Student: This site on a HAD family hydrolase from Pseudomonadaceae mixes nonpolar patches with charged side chains and exposed backbone. How can a binder cover the greasy parts without stranding the polar ones?

The target is: MSIDTLIFDWDGTLADSIGHIVSTMQSAAVAVGLPVPSDEAVKGIIGLGLPEAAAVLFPQRPDLAVPVVDAYRDIYLSDDQQAVPLFAGVRQALDDWREQGYLLAVATGKGRRGLSRVLGQHDLLDYFDATRCADETVSKPDPAMLHQILRELGRGSGAAVMVGDSSFDIQMAHNAGMRAVAVSYGAQSRDQLERLTPVACMDRFVELAPWLSGQRADSRGIGLERV

The starting minibinder, 93 residues long, is: MSLFEKFKKFFEEHYEESKDLVRELIKEILEEEGVELSEEEEEELTEEAMQRLNTVLTVAENPEDFGIDEENVEDSFFALIYLIAMMGIKYFK

A model of the two together, with the target as the first chain:
């Protein structure tokens, strides 16, 4: 089936933001007097909604769960925050796919205010054909985000691909009957991602375009094109 | 079978019993905080808790990969229910 719709996670997939998320959660823990979680612990929850992340990271202090969520949001949305860059080749690839007629969407564990801010920082506010955030629907790996995107775009799951850097992305795609492509340069390692059997795993974002071209060539068969 | 896998299996095989336990826990937390919500509001919190618990349980297919200690799984369950109850108090007030 020919692919015509690309759905991306934001953090760790399009945006080189994992370090910023890790430092923000660690700062939130300090602010409310919680033990500072390791980089690995924080990376393991990237892609979840904020309530789920706090519960996983700080199970011994449920009384501080709301404070740490509030602190994280305050630190994350600070006006002093500089824009996190996109990964190499992301903007050019998105522009090329849009010109080729792909529909482009975002499905993220980030909240709407956070997504709107980072999209604005990159001049992408009205760029994507659809977006869904964790605070607007059911969190990953529930397929609701993808179903809502597909319904808005008038597309079937068989013509779409979810691209993500966490097991939550791959599982969400599979729960929606959608193919998943993993990227290994974000939150989770190639070994973690491949356990969930994505259709491909990319070590760099720029590998996705040749892969997509190979999928179109396969769907055309071996026969010669004429006229 | 790990303690986490036992909780996951119980949640999956005994969904309605798990939901009844979550509902009871939410009621106890609300009572402790001196807050009364309508039956509809309490059910909304219970449903949200069940959805988020499913997320946490699927996260921990390989808990070491996400930094989750197996010994903290029960505490993670309670912390999530507590967080949802407290956020509900903040939301409905």
């Amino acid at each position: 089936m020919s692919i015509d719709t690309l759905i991306f996670d934001w953090d760790g997939t399009l945006a080189d933001s994992i370090g910023h998320i890790v430092s923000t959660m660690q700062s939130a823990a300090v602010a409310v007097g919680l033990p500072v979680p390791s980089d690995e612990a924080v990376k393991g929850i990237i892609g979840l909604g904020l309530p789920e992340a706090a519960a996983v990271l700080f199970p011994q202090r449920p009384d501080l769960a709301v404070p740490v969520v509030d602190a994280y949001r305050d630190i994350y949305l600070s006006d002093d925050q500089q824009a996190v860059p996109l990964f190499a080749g992301v903007r050019q690839a998105l522009d090329d796919w849009r010109e080729q007629g792909y529909l482009l969407a975002v499905a993220t564990g980030k909240g709407r205010r956070g997504l709107s801010r980072v999209l604005g920082q990159h001049d992408l506010l009205d760029y994507f054909d659809a977006t869904r955030c964790a605070d607007e629907t059911v969190s990953k790996p529930d397929p609701a985000m993808l179903h809502q995107i597909l319904r808005e775009l008038g597309r079937g799951s068989g013509a779409a691909v979810m691209v993500g850097d966490s097991s939550f992305d791959i599982q969400m795609a599979h729960n929606a009957g959608m193919r998943a492509v993993a990227v290994s340069y974000g939150a989770q390692s190639r070994d973690q991602l491949e356990r969930l059997t994505p259709v491909a795993c990319m070590d760099r974002f720029v590998e996705l375009a040749p892969w997509l071209s190979g999928q179109r060539a396969d769907s055309r068969g071996i026969g010669l094109e004429r006229v | 079978m790990s303690l986490f896998e036992k909780f996951k299996k119980f949640f999956e095989e005994h969904y309605e019993e798990s939901k009844d336990l979550v509902r009871e826990l939410i009621k106890e937390i609300l009572e402790e905080e001196g807050v009364e919500l309508s039956e509809e509001e309490e059910e909304e919190l219970t449903e949200e808790a069940m959805q988020r618990l499913n997320t946490v349980l699927t996260v921990a297919e390989n808990p070491e990969d996400f930094g989750i200690d197996e010994e903290n799984v029960e505490d993670s369950f309670f912390a999530l229910i507590y967080l949802i109850a407290m956020m509900g108090i903040k939301y409905f007030k």

Tutor: We can take it mutant by mutant. Every structure and every outcome here is computed, not measured.

Student: What does Leu80→Phe do, in the binder's fourth helix?

Tutor: It scores below the starting design, our baseline. Leu80 rests against the target's Pro51 and Ala55. A rigid ring may fit poorly there, but the mutant cannot be placed reliably enough to tell.

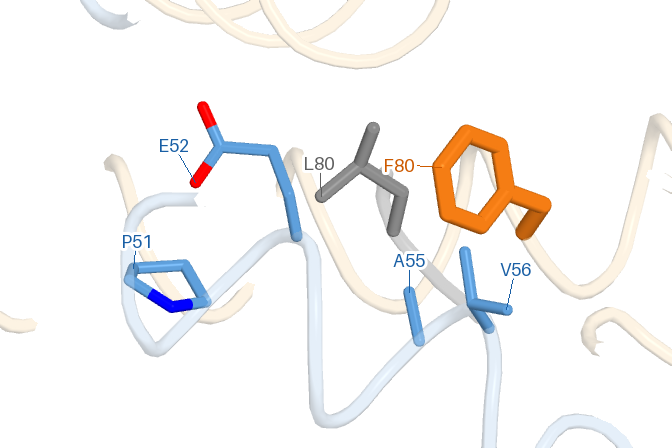
Leu80→Phe is overlaid on the earlier pose near target Pro51, Glu52, Ala55 and Val56, with the old side chain gray, the new one orange and target residues blue. Here and below, any dashes link polar atoms that lie close in one sampled model; the text goes by what most predictions agree on, which may be fewer bonds.

Student: And Arg52→Asn, in the third helix?

Tutor: The calculation strongly disfavors it. Arg52 lies against target Pro51 and forms a salt bridge with target Glu52. The mutant's position is uncertain, but short, neutral asparagine cannot supply that charge pair, which probably matters.

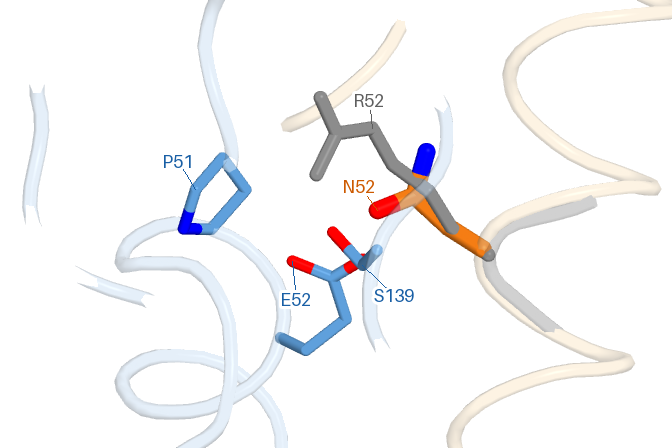
Arg52→Asn is overlaid on the earlier pose beside target Pro51, Glu52 and Ser139.

Student: What about its neighbor, Gln51→Leu?

Tutor: That is a poorer predicted binder. Gln51 touches target Val138, seemingly a natural partner for leucine, yet no dependable complex emerges, so the cause is unclear.

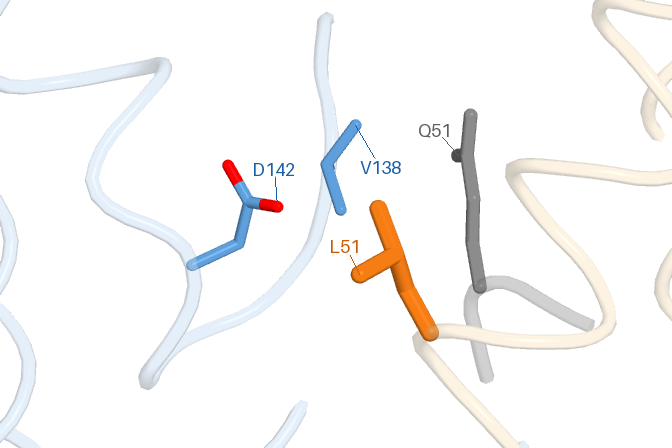
Gln51→Leu is shown with target Val138 and Asp142.

Student: Farther along that helix, how does Thr58→Phe fare?

Tutor: It scores far above the baseline and replaces it. Threonine only grazes target Pro141, whereas phenylalanine settles against Pro141, Ser167, Phe168 and Gln171. The ring likely buries surface that threonine cannot reach. Nearby, binder Thr55 gains contact with target Leu48 and a hydrogen bond to the backbone of target Lys140, though some packing elsewhere is lost.

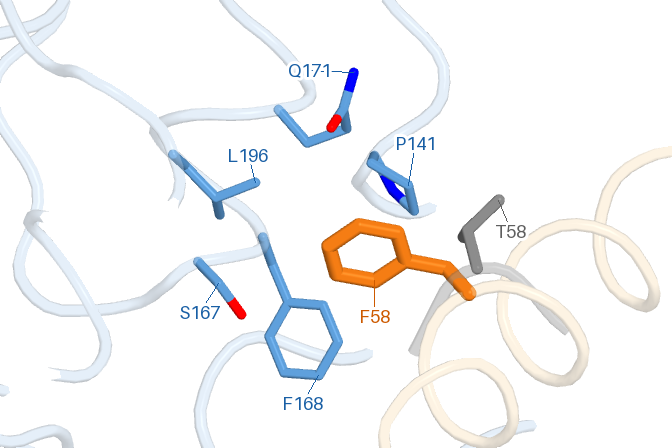
Thr58→Phe is shown among target Pro141, Ser167, Phe168 and Gln171.

Student: With Phe58 in place, what happens with Tyr82→Lys?

Tutor: It scores about level, so Tyr82 stays. Either side chain reaches from the fourth helix to target Pro62, suggesting that this contact needs no aromatic ring.

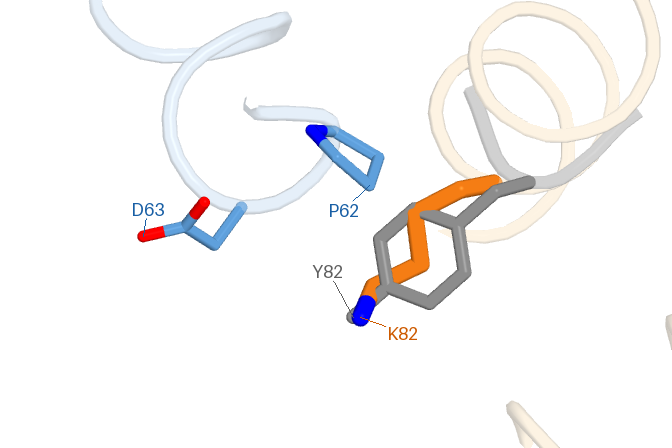
Tyr82→Lys appears beside target Pro62 and Asp63.

Student: And Phe58→Arg?

Tutor: It falls far below the baseline. Arginine keeps target Pro141 but loses Ser167, Phe168 and Gln171. Length alone seems insufficient, since a flexible, charged chain is a poor substitute for a flat nonpolar face.

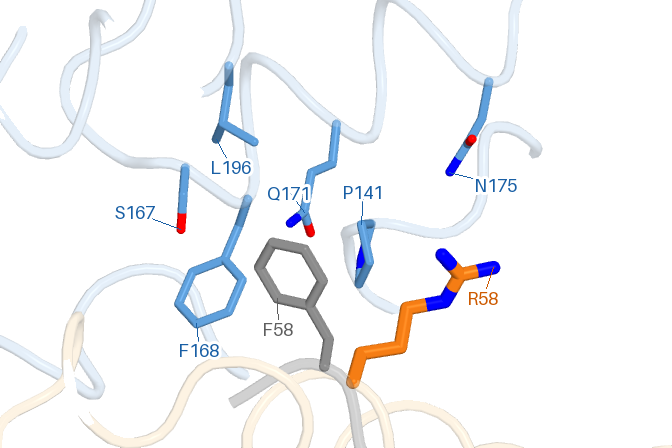
Phe58→Arg is drawn with target Pro141, Ser167, Phe168 and Gln171.

Student: What does Arg52→Tyr give?

Tutor: A much poorer predicted binder. Tyrosine still touches target Glu52, but the salt bridge disappears and several other contacts loosen. Both neutral replacements fare badly, which points to the value of arginine's charge.

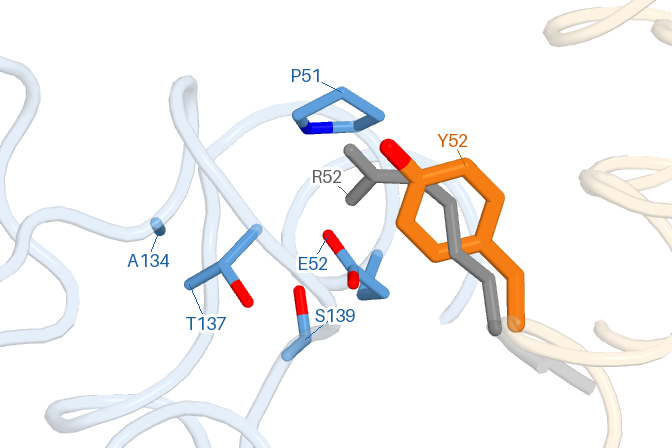
Arg52→Tyr is shown near target Pro51, Glu52 and Ser139.

Student: How about Leu83→Trp, in the fourth helix?

Tutor: The prediction is essentially unchanged, and the baseline stands. Tryptophan retains leucine's contacts with target Pro51 and Ala65 and adds Val66. However, binder Met87 leaves Pro51, and binder Lys90 loses its salt bridge to target Asp70. Gains and losses may cancel.

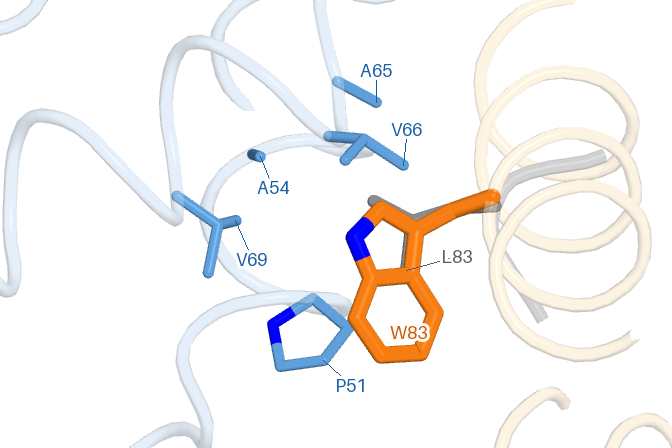
Leu83→Trp appears with target Pro51, Ala65, Val66 and Val69.

Student: Suppose Phe58→Thr, Phe66→Val, Asn72→Ser and Leu83→Ser come together?

Tutor: That mutant is heavily disfavored. Thr58 keeps only target Pro141, and Val66, in the binder's loop, holds target Gly44 but loses Phe168. Ser72 drops the hydrogen bond to target Gln60, while Ser83 scarcely reaches the surface. Undoing Phe58 probably contributes, given its earlier effect, but the other costs cannot be separated.

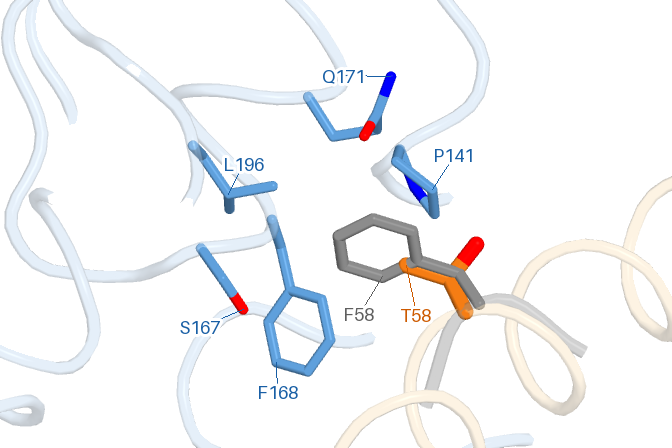
Phe58→Thr is shown against target Pro141, Ser167, Phe168 and Gln171.

Student: And Leu83→Val alone?

Tutor: The calculation favors it, making it the new baseline. Valine touches the same target residues as leucine, Pro51 and Ala65, while binder Tyr82 regains target Asp63. These contacts do not really explain the gain.

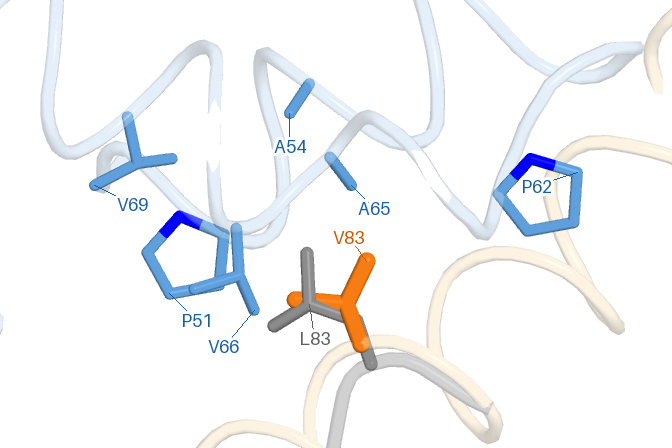
Leu83→Val is drawn near target Pro51, Pro62, Ala65 and Val66.

Student: Back in the third helix, what of Val59→Phe?

Tutor: It scores below the baseline. Valine touches target Phe168, whereas the ring meets target Val56 instead. Giving up Phe168 may be the cost.

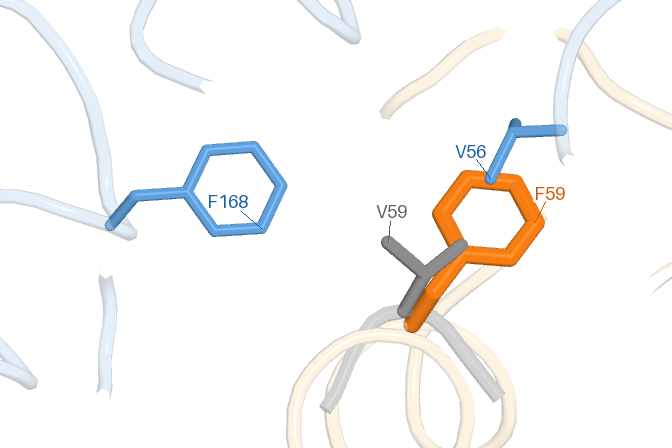
Val59→Phe appears with target Val56 and Phe168.

Student: How does the combination of Thr55→His, Phe66→Ala, Ala79→Val and Met87→Glu do?

Tutor: It is disfavored, so none of it carries forward. His55 hydrogen-bonds to target Glu52 but gives up Leu48 and the Lys140 backbone, and Ala66 loses target Phe168. Val79 spreads onto target Ala54 and Pro62, while Glu87 trades target Pro51 for a salt bridge with Arg73. The new polar contacts may not repay the lost packing, though no single mutation can be blamed.

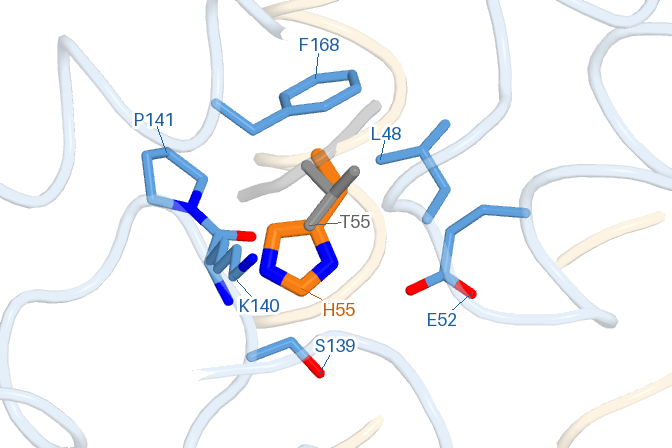
Thr55→His is shown among target Leu48, Glu52, Ser139 and Lys140.

Student: What about Gln51→Asn, Asn54→Val and Asn72→Glu?

Tutor: Together they give a better predicted binder, which becomes the baseline. Asn51 stays on target Val138, and its backbone now hydrogen-bonds to that of target Ser139. Val54 rests on both those residues, where asparagine had no steady partner. Glu72 keeps target Pro59 but loses the bond to Gln60. A closer fit to the Val138 loop is a plausible reason, although the mutations are not tested separately.

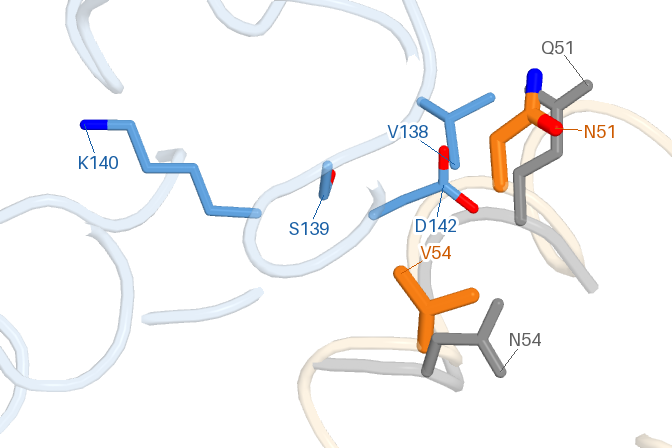
Asn54→Val and Gln51→Asn are drawn beside target Val138, Ser139, Lys140 and Asp142.

Student: And Val59→Ile?

Tutor: It roughly ties, so valine remains. Isoleucine keeps target Phe168 and adds Val56, while some contacts elsewhere slip. That fits the idea that holding Phe168 matters more here than reaching Val56.

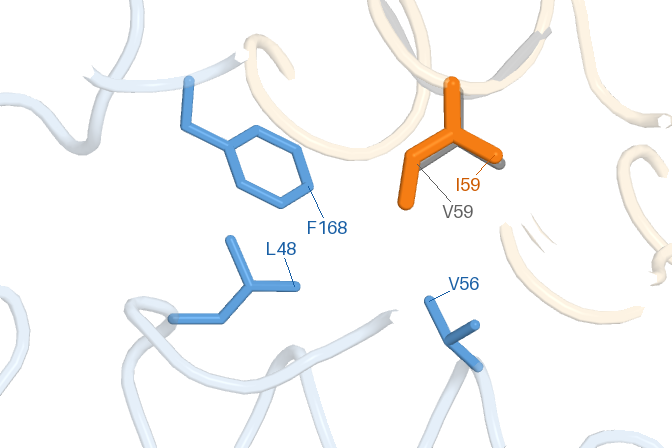
Val59→Ile is shown with target Leu48, Val56 and Phe168.

Student: What comes of Thr55→Ala, Asp75→Gln, Ser76→Ala and Lys90→Arg?

Tutor: This mutant scores above the baseline and is kept. Ala55 still touches target Leu48 and Glu52, and Gln75 still touches target Pro59. Yet binder positions 55, 75 and 76 lose their hydrogen bonds to the target's Lys140 backbone, Gln60 and Ala55 backbone, respectively. Arg90 preserves the salt bridge with target Asp70, despite nearing the like-charged Arg73, and binder Met87 gains target Val66 and Val69.

Polar groups must shed water to bond at an interface, so perhaps those bonds are worth less than the added packing. Alanine also suits helices. The credit, though, belongs to the whole set.

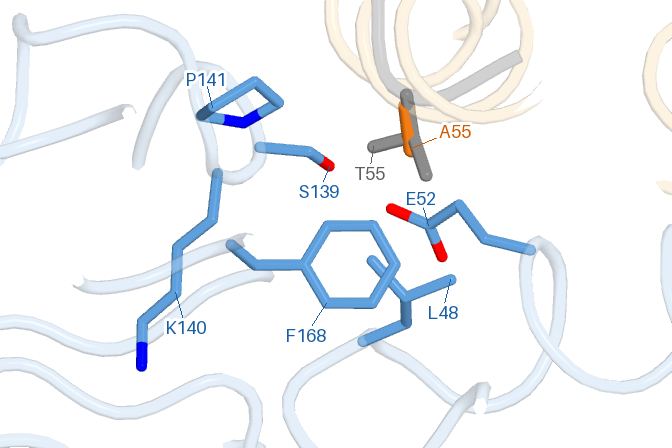
Thr55→Ala appears among target Leu48, Glu52, Ser139 and Lys140.

Student: Which design comes out best overall?

Tutor: That one, which scores far above the start. It carries Gln51→Asn, Asn54→Val, Thr55→Ala, Thr58→Phe, Asn72→Glu, Asp75→Gln, Ser76→Ala, Leu83→Val and Lys90→Arg, and its interface is predicted with confidence.

Its sequence is: MSLFEKFKKFFEEHYEESKDLVRELIKEILEEEGVELSEEEEEELTEEAMNRLVAVLFVAENPEDFGIDEEEVEQAFFALIYVIAMMGIRYFK

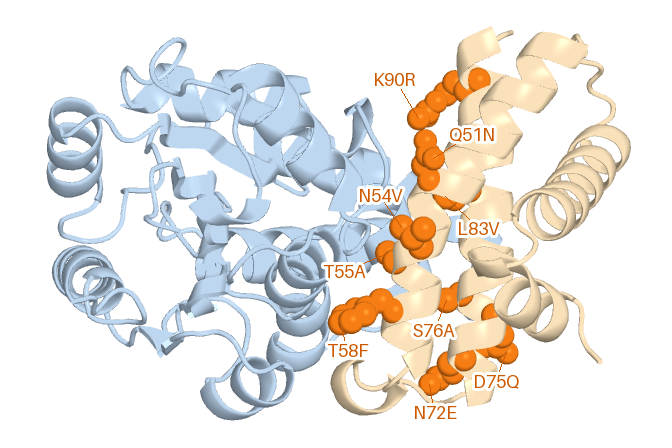
The final complex shows the target in pale blue and the binder in pale orange, with side chains that differ from the start as orange spheres.

Student: So what does this target want from a binder?

Tutor: The predictions most clearly favor an aromatic ring at binder position 58, against the target's Pro141 and Phe168 patch, and arginine at 52, paired with target Glu52. They also favor aliphatic side chains: valine or isoleucine at 59 beside target Phe168, and leucine at 80 and valine at 83 around target Pro51.

With support only from combined mutations, they favor Asn51 and Val54 along the target's Val138 loop, alanine at 55, and keeping Phe66. Binder Asp65 and Arg90 form salt bridges with target Arg195 and Asp70, though their worth is not isolated.

They argue against threonine or arginine at 58, neutral replacements at 52, leucine at 51, and phenylalanine at 59 or 80. Extra bulk or an extra hydrogen bond does not by itself make a better predicted binder.